# Designing a nanobody against a Brevundimonas RelE/ParE toxin

The target is a type II toxin-antitoxin system RelE/ParE family toxin from an unclassified Brevundimonas.

Target sequence: MEIASIRHKALRQFAETGRSKGLPAALVGRLTNILAYIDAIATEDELLFPPNFGAHRLTGDRAGVWSLVLTRNWRLTFRVTPDLEIEDMDLEDYH

Starting nanobody, numbered sequentially along the chain: EVQLQESGGGLVQAGGSLRLSCAASGSSSPILVAGWYRQAPGKQREVVAVIFIDGETDYVDSVKGRFTISRDNAKNTVYLQMNSLKPEDTAVYYCNVKLEGQTKPAEWGKGTLVTVSS

Predicted complex (target, then binder):
């Protein structure tokens, strides 16, 4: 699936250039795995396949937003369009 | 440009084994993630197994304990060892890879047919 937009500035730089400045060092390896997997898949349901990603859709005020577990305190979030593009990708600190 | 070629499919009796190979050519960059996928007749293509650059693997529940994904970085090759094969494993098997520095998705190969007879 294509990533059409990334909200987080340092994550956008990482996805575009491979440079990890401005990202927590603990997230870089897992972000690499997740971004590479997203690029390789063709369907939205494939996000659920790797159980270690903890992928699920949020509810309530954020219904329709996907959340993947990076660490205990960090999430990767985004929307998937009807055209199977990823939008508004962001890093969220859940402390 | 990365090109993918699957091989190792064939006809095998239930309980048998096959080893699939996926050669990635056109780059010497490291494999960040590789996966095996399968498509049974009239079904959508589904993920079977993935392997990441750090060696972590994941499998669909129906193949856990029977299939093993592995890679040989020196040959830029990904493998799927399939043991205890069942008729429901019958499908065309495809690989896909994401290489470091890859700017365009690899195109799907033609796949390799696995037929498991009862």
């Amino acid at each position: 699936m294509e990533i059409a937009s990334i909200r987080h500035k340092a994550l956008r730089q990482f996805a575009e250039t491979g440079r990890s400045k401005g990202l927590p060092a603990a997230l870089v390896g897992r972000l690499t795995n997740i971004l590479a997997y997203i690029d390789a898949i063709a369907t939205e349901d494939e996000l659920l396949f790797p159980p270690n990603f903890g992928a699920h859709r949020l509810t309530g005020d954020r219904a329709g937003v996907w959340s993947l577990v990076l660490t205990r305190n960090w999430r990767l979030t985004f929307r998937v369009t009807p055209d199977l593009e990823i939008e508004d990708m962001d890093l969220e600190d859940y402390h | 440009e990365v090109q993918l070629q699957e091989s190792g499919g064939g006809l095998v009796q239930a309980g048998g084994s096959l080893r699939l190979s996926c050669a990635a050519s056109g780059s010497s960059s490291p494999i960040l993630v590789a996966g095996w996928y399968r498509q049974a007749p009239g079904k959508q293509r589904e993920v079977v197994a993935v392997i990441f650059i750090d060696g972590e693997t994941d499998y669909v529940d129906s193949v856990k304990g029977r299939f093993t994904i592995s890679r040989d970085n020196a040959k830029n090759t990904v493998y799927l060892q399939m043991n205890s094969l069942k008729p429901e494993d019958t499908a065309v098997y495809y690989c896909n890879v994401k290489l470091e520095g890859q700017t365009k998705p690899a195109e799907w190969g033609k796949g390799t047919l696995v037929t498991v007879s009862s």

Every structure and outcome here comes from computation, not from an experiment.

## The CDR loops and the target's N33–A40 helix

Q: Binder P105, in CDR3, only grazes target D39. How does P105S rate for binding?

A: Neutral, by prediction, so the parent stays. Serine forms a hydrogen bond to D39, which apparently adds little by itself.

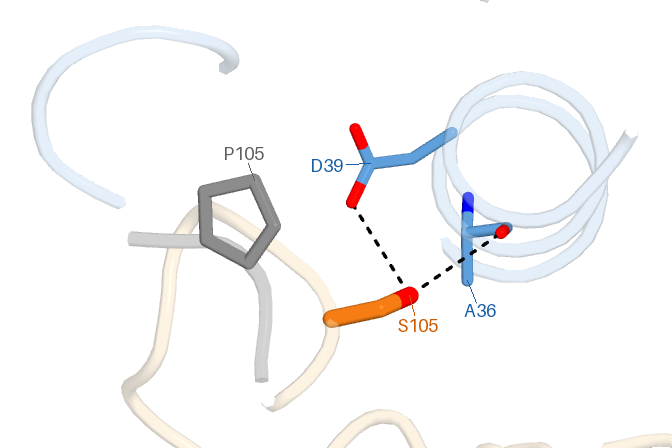
P105S near target A36 and D39, with the old side chain gray, the new one orange and target residues blue. These views use one predicted model apiece and draw its polar contacts as dashes; a bond that most other predictions lack is treated as absent in the text.

Q: Binder V33 (CDR1) rests on target A36, and binder F52 (CDR2) on target N33 and F53. Could V33F with F52L tighten the hold?

A: No, the predicted hold is looser, and both swaps are dropped. No reliable pose emerges, leaving the cause open.

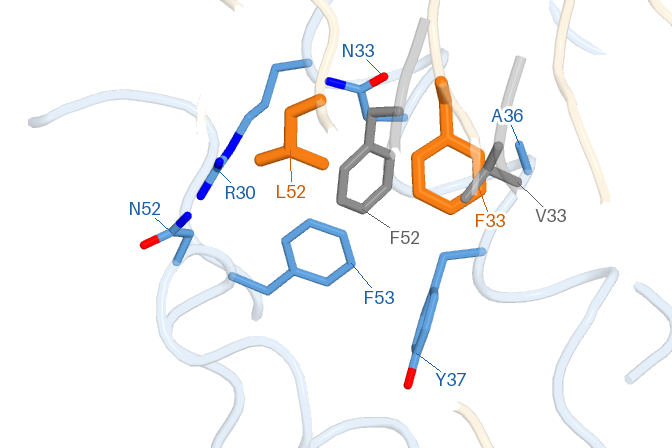
V33F and F52L with target N33, A36, Y37 and F53.

Q: Binder V33 rests on target A36, while binder E56, Y59 (both CDR2) and P105 graze target N52, F49 and D39, respectively. Do V33F, E56Q, Y59L and P105S together make binding less effective?

A: No, it is predicted to be far more effective, and this candidate becomes the parent. Binder F33 spans target N33, A36 and Y37, and S105 hydrogen-bonds to target D39. Binder Q56 makes no lasting contact, and L59 still only brushes target F49.

The pose shifts: binder K98 loses its salt bridge to target D39, but framework Y37 reaches target A40 and the framework V47 backbone bonds to target E46. Broader coverage of the helix may help, though no single swap can claim the gain.

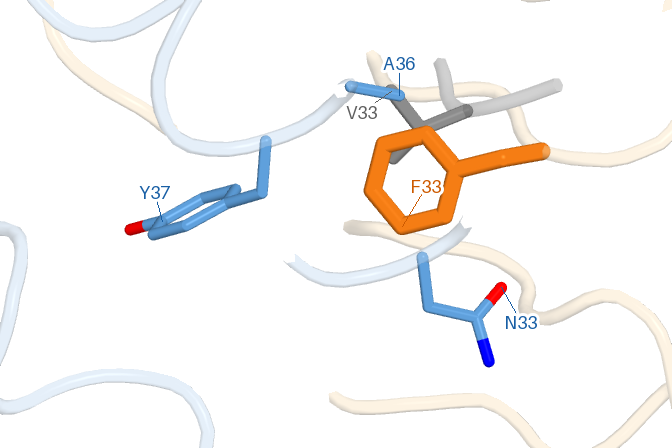
V33F with target N33, A36 and Y37.

Q: Binder L59 brushes target F49, and binder K98 (CDR3) lies against target T32 and A36. Which way does affinity move with L59H and K98D?

A: Sharply downward in the prediction, so the parent stays. The complex cannot be placed with confidence. Aspartate lacks lysine's reach and might be repelled by target D39, but the histidine could also be responsible.

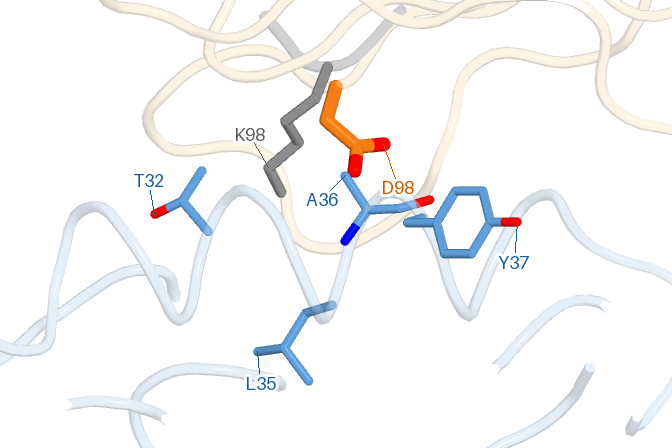
K98D, laid onto the parent's pose, with target T32, L35, A36 and Y37.

Q: Binder F52 sits against target N33, P50 and F53, and binder S105 hydrogen-bonds to target D39. What happens to binding with F52S and S105I?

A: It is expected to fall steeply, and neither swap is kept. The nanobody docks differently, with S52 on target F14 and T32, and I105 on target D39 and A40. Losing both an aromatic ring and a hydroxyl plausibly unseats it.

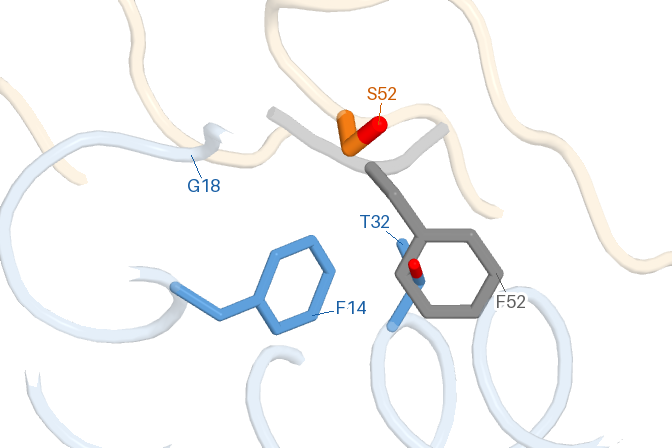
F52S with target F14, G18 and T32.

## CDR2 and the target's F49–F53 patch

Q: Binder F33 covers target N33, A36 and Y37, and binder F52 meets target N33, P50 and F53. In CDR2, I53 touches target G29, T32 and N33, bonding to N33 through its backbone, and D58 lies on target F49, P50 and P51. Is a candidate with F33I, F52V, I53V and D58G tighter or looser than the parent?

A: Much looser, as modelled, and it is discarded. No dependable pose is found. All four side chains shrink, probably removing too much packing surface.

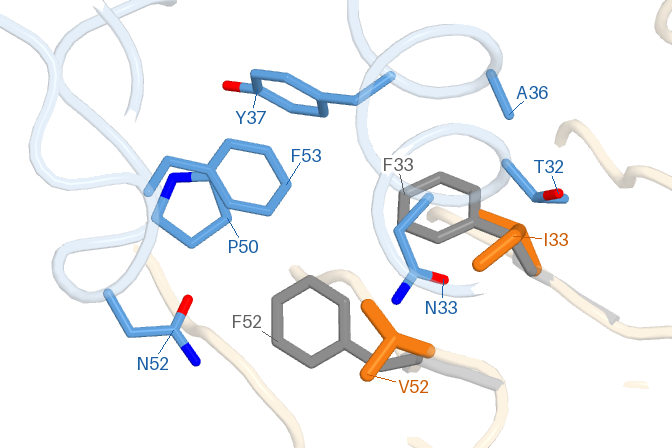
F33I and F52V, laid onto the parent's pose, with target N33, A36, Y37, P50 and F53.

Q: Binder F33 and F52 share target N33, binder L59 grazes target F49, and binder N96 (CDR3) rests on target A40. How do F33D, F52I, L59F and N96L rate together?

A: Very harmful, by prediction, so the parent stands. Again the pose is uncertain. Removing two rings and placing a charge against the helix could explain it, but the effects cannot be separated.

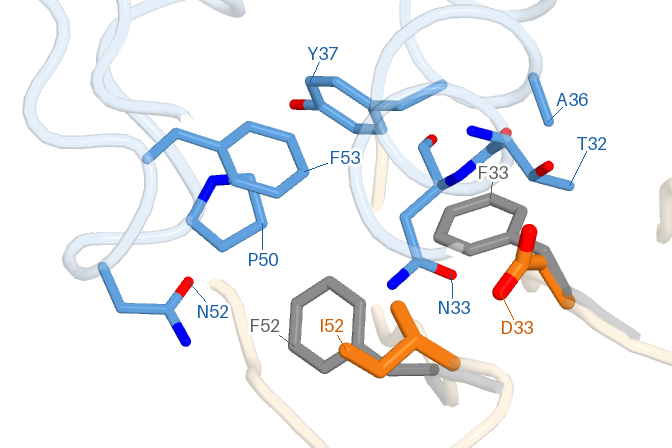
F33D and F52I, laid onto the parent's pose, with target N33, A36, Y37, P50 and F53.

Q: Binder D58 lies on target F49, P50 and P51. Could D58F give a tighter hold?

A: Yes, the computed hold is tighter, and F58 joins the parent. It contacts target F49, P51 and N52. A phenyl ring probably suits this aromatic and proline surface better than a carboxylate, which is costly to strip of water.

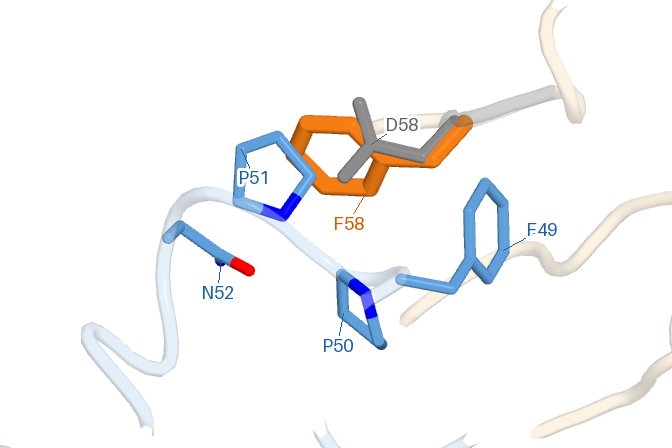
D58F with target F49, P50, P51 and N52.

Q: Binder F52 now touches target N33, N52 and F53. Does F52I make binding less effective?

A: Yes, far less by prediction, so F52 stays. Isoleucine meets target Y37 instead, in a different pose. Hydrophobicity alone seems insufficient: the broad, flat ring probably matters, consistent with the earlier candidates carrying leucine, serine or valine here.

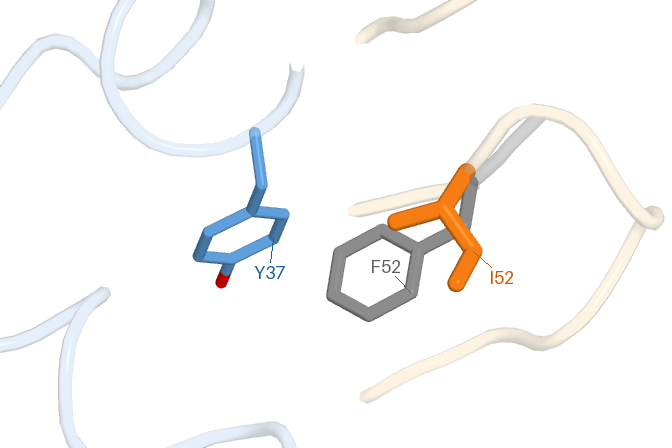
F52I with target Y37.

Q: Binder F33 and I53 contact the helix around target N33, binder F58 covers target F49, P51 and N52, and binder T103 (CDR3) touches target T17. Where does affinity go with F33V, I53L, F58N and T103S?

A: Far downward in the model, and none is kept. Binder V33 retains target A36 and Y37, and N58 meets target F49 and P50, but L53 and S103 have no stable contact. The pose shifts, breaking the bond from binder V47 to target E46. Thinner packing at several sites is a likely cause.

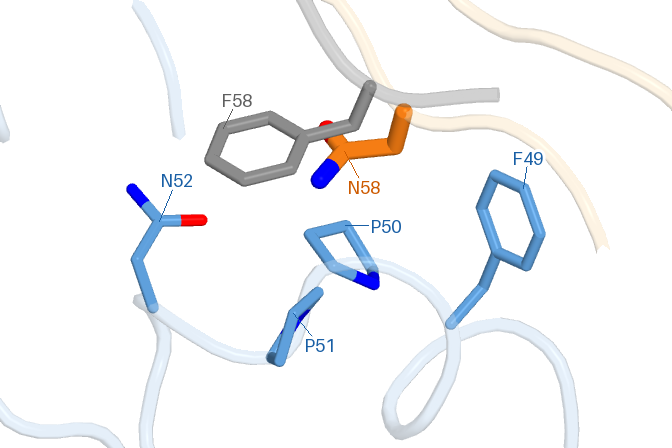
F58N with target F49, P50, P51 and N52.

## The helix face and the edges of the interface

Q: Binder N96 rests on target A40. What happens to binding with N96R?

A: Predicted binding drops steeply, so N96 stays. Arginine keeps that contact and hydrogen-bonds to A40's backbone, but the pose shifts, separating binder Y37 from target A40 and breaking the V47 bond to target E46. The long side chain may not fit the parent's arrangement.

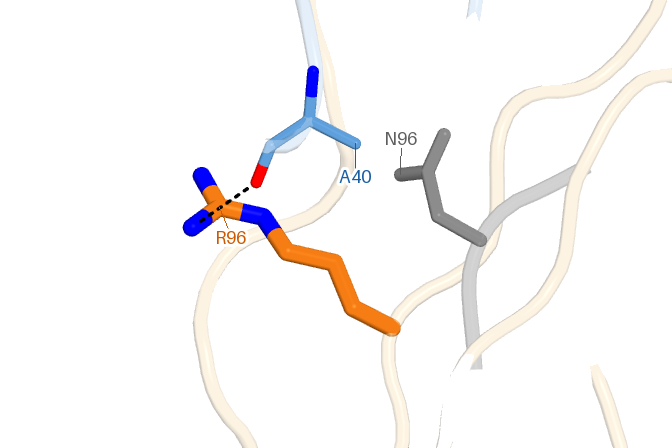
N96R with target A40.

Q: Binder F33 spans target N33, A36 and Y37, while binder I53 touches target G29 and T32 and backbone-bonds to target N33. Is the F33V, I53V candidate tighter or looser?

A: Much looser, by prediction, and it is set aside. Binder V33 loses target N33, V53 only skims it, and the pose shifts. Shortening I53 may weaken its grip on the helix, though F33V could share the blame.

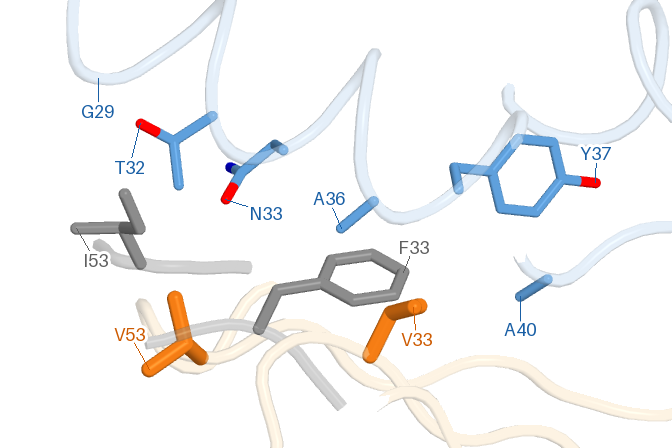
F33V and I53V with target G29, T32, N33, A36 and Y37.

Q: Binder L59 hardly reaches target F49. How does restoring tyrosine with L59Y rate?

A: Very harmful in the model, so leucine stays. Tyrosine is just as marginal a contact, while binder F52 loses target N52 and binder K98 loses target T32. These small changes do not explain so large a drop; the effect may be indirect.

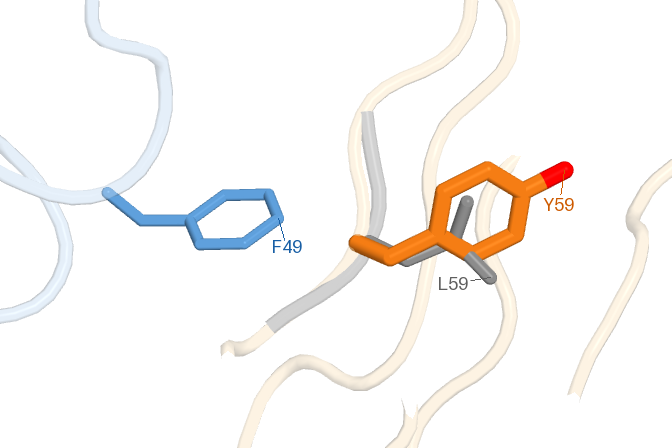
L59Y with target F49.

Q: Binder L59 grazes target F49, and binder T103 touches target T17. Could L59Y with T103P tighten the hold?

A: No, the predicted hold is far looser, and the parent stays. Binder Y59 still skims target F49, P103 makes no lasting contact, and binder F33, F52 and V60 each lose a partner. L59Y was damaging alone, so proline's share is unclear.

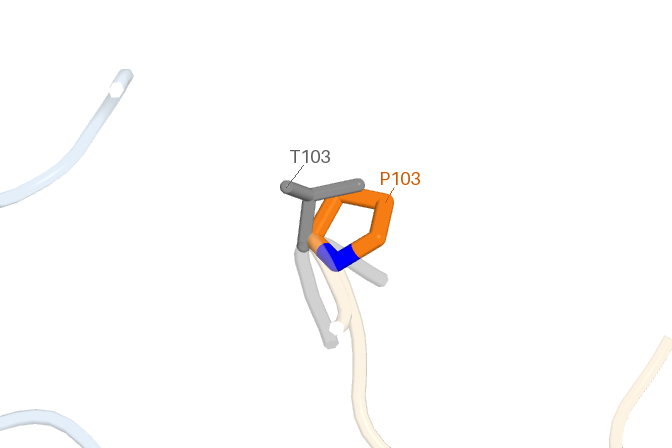
T103P, with no target residue close enough to draw.

Q: Binder F58 covers target F49, P51 and N52, and binder T103 touches target T17. Do F58H and T103S make binding less effective?

A: Yes, far less as computed, and both are dropped. Histidine lies on target F49, P50 and P51 and hydrogen-bonds to target N52, but serine lets go of target T17 and the pose shifts. A more polar ring may suit this patch poorly, or threonine's methyl group may be missed.

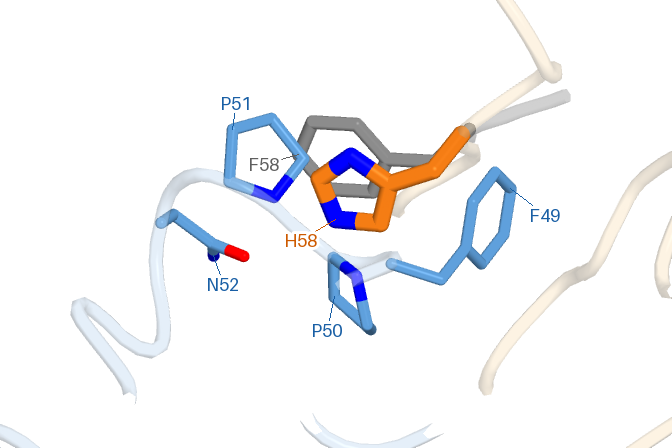
F58H with target F49, P50, P51 and N52.

Q: Binder F33 spans target N33, A36 and Y37, and binder S105 hydrogen-bonds to target D39. Which way does affinity move with F33Q and S105T?

A: Upward, by prediction, and both are kept. Binder Q33 touches only target A36, so a ring is not essential there. Binder T105 packs against target A36 and D39 and bonds to D39 through both side chain and backbone. That closer fit may drive the gain, though neither swap is tested alone.

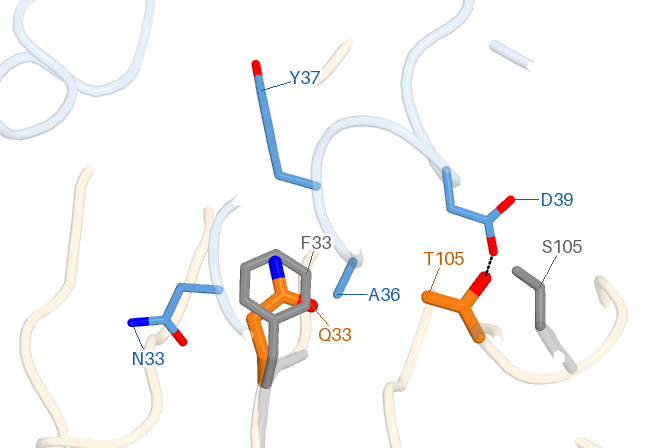
F33Q and S105T with target N33, A36, Y37 and D39.

## The whole interface

This last candidate is the best overall, predicted to bind far better than the start and with a confidently modelled interface. It carries V33Q, E56Q, D58F, Y59L and P105T.

Final sequence: EVQLQESGGGLVQAGGSLRLSCAASGSSSPILQAGWYRQAPGKQREVVAVIFIDGQTFLVDSVKGRFTISRDNAKNTVYLQMNSLKPEDTAVYYCNVKLEGQTKTAEWGKGTLVTVSS

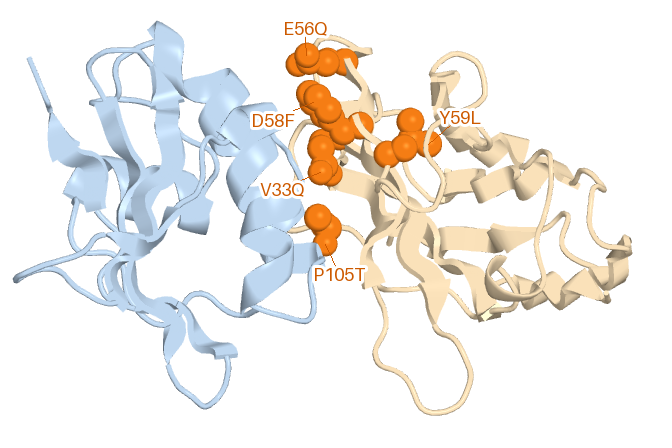
The final complex, with the target pale blue, the binder pale orange and side chains that differ from the start as orange spheres.

Q: What does this target want from a binder?

A: The predictions favor phenylalanines at binder 52 and 58, covering the target's F49–F53 patch alongside binder V47, V50 and V60. Along the helix, they favor a design with isoleucine at binder 53, compact asparagine at 96, lysine at 98, and glutamine at 33 paired with threonine at 105, whose hydroxyl suits target D39. Binder T103 adds contact with target E16 and T17. The support for 33, 53, 98, 103 and 105 comes mainly from combined swaps.

The predictions disfavor giving up the ring at binder 52, arginine at 96, and tyrosine in place of leucine at 59. They also warn against chasing an extra hydrogen bond when it comes with a shift that pulls the framework away from target A40 and breaks the V47 bond to target E46.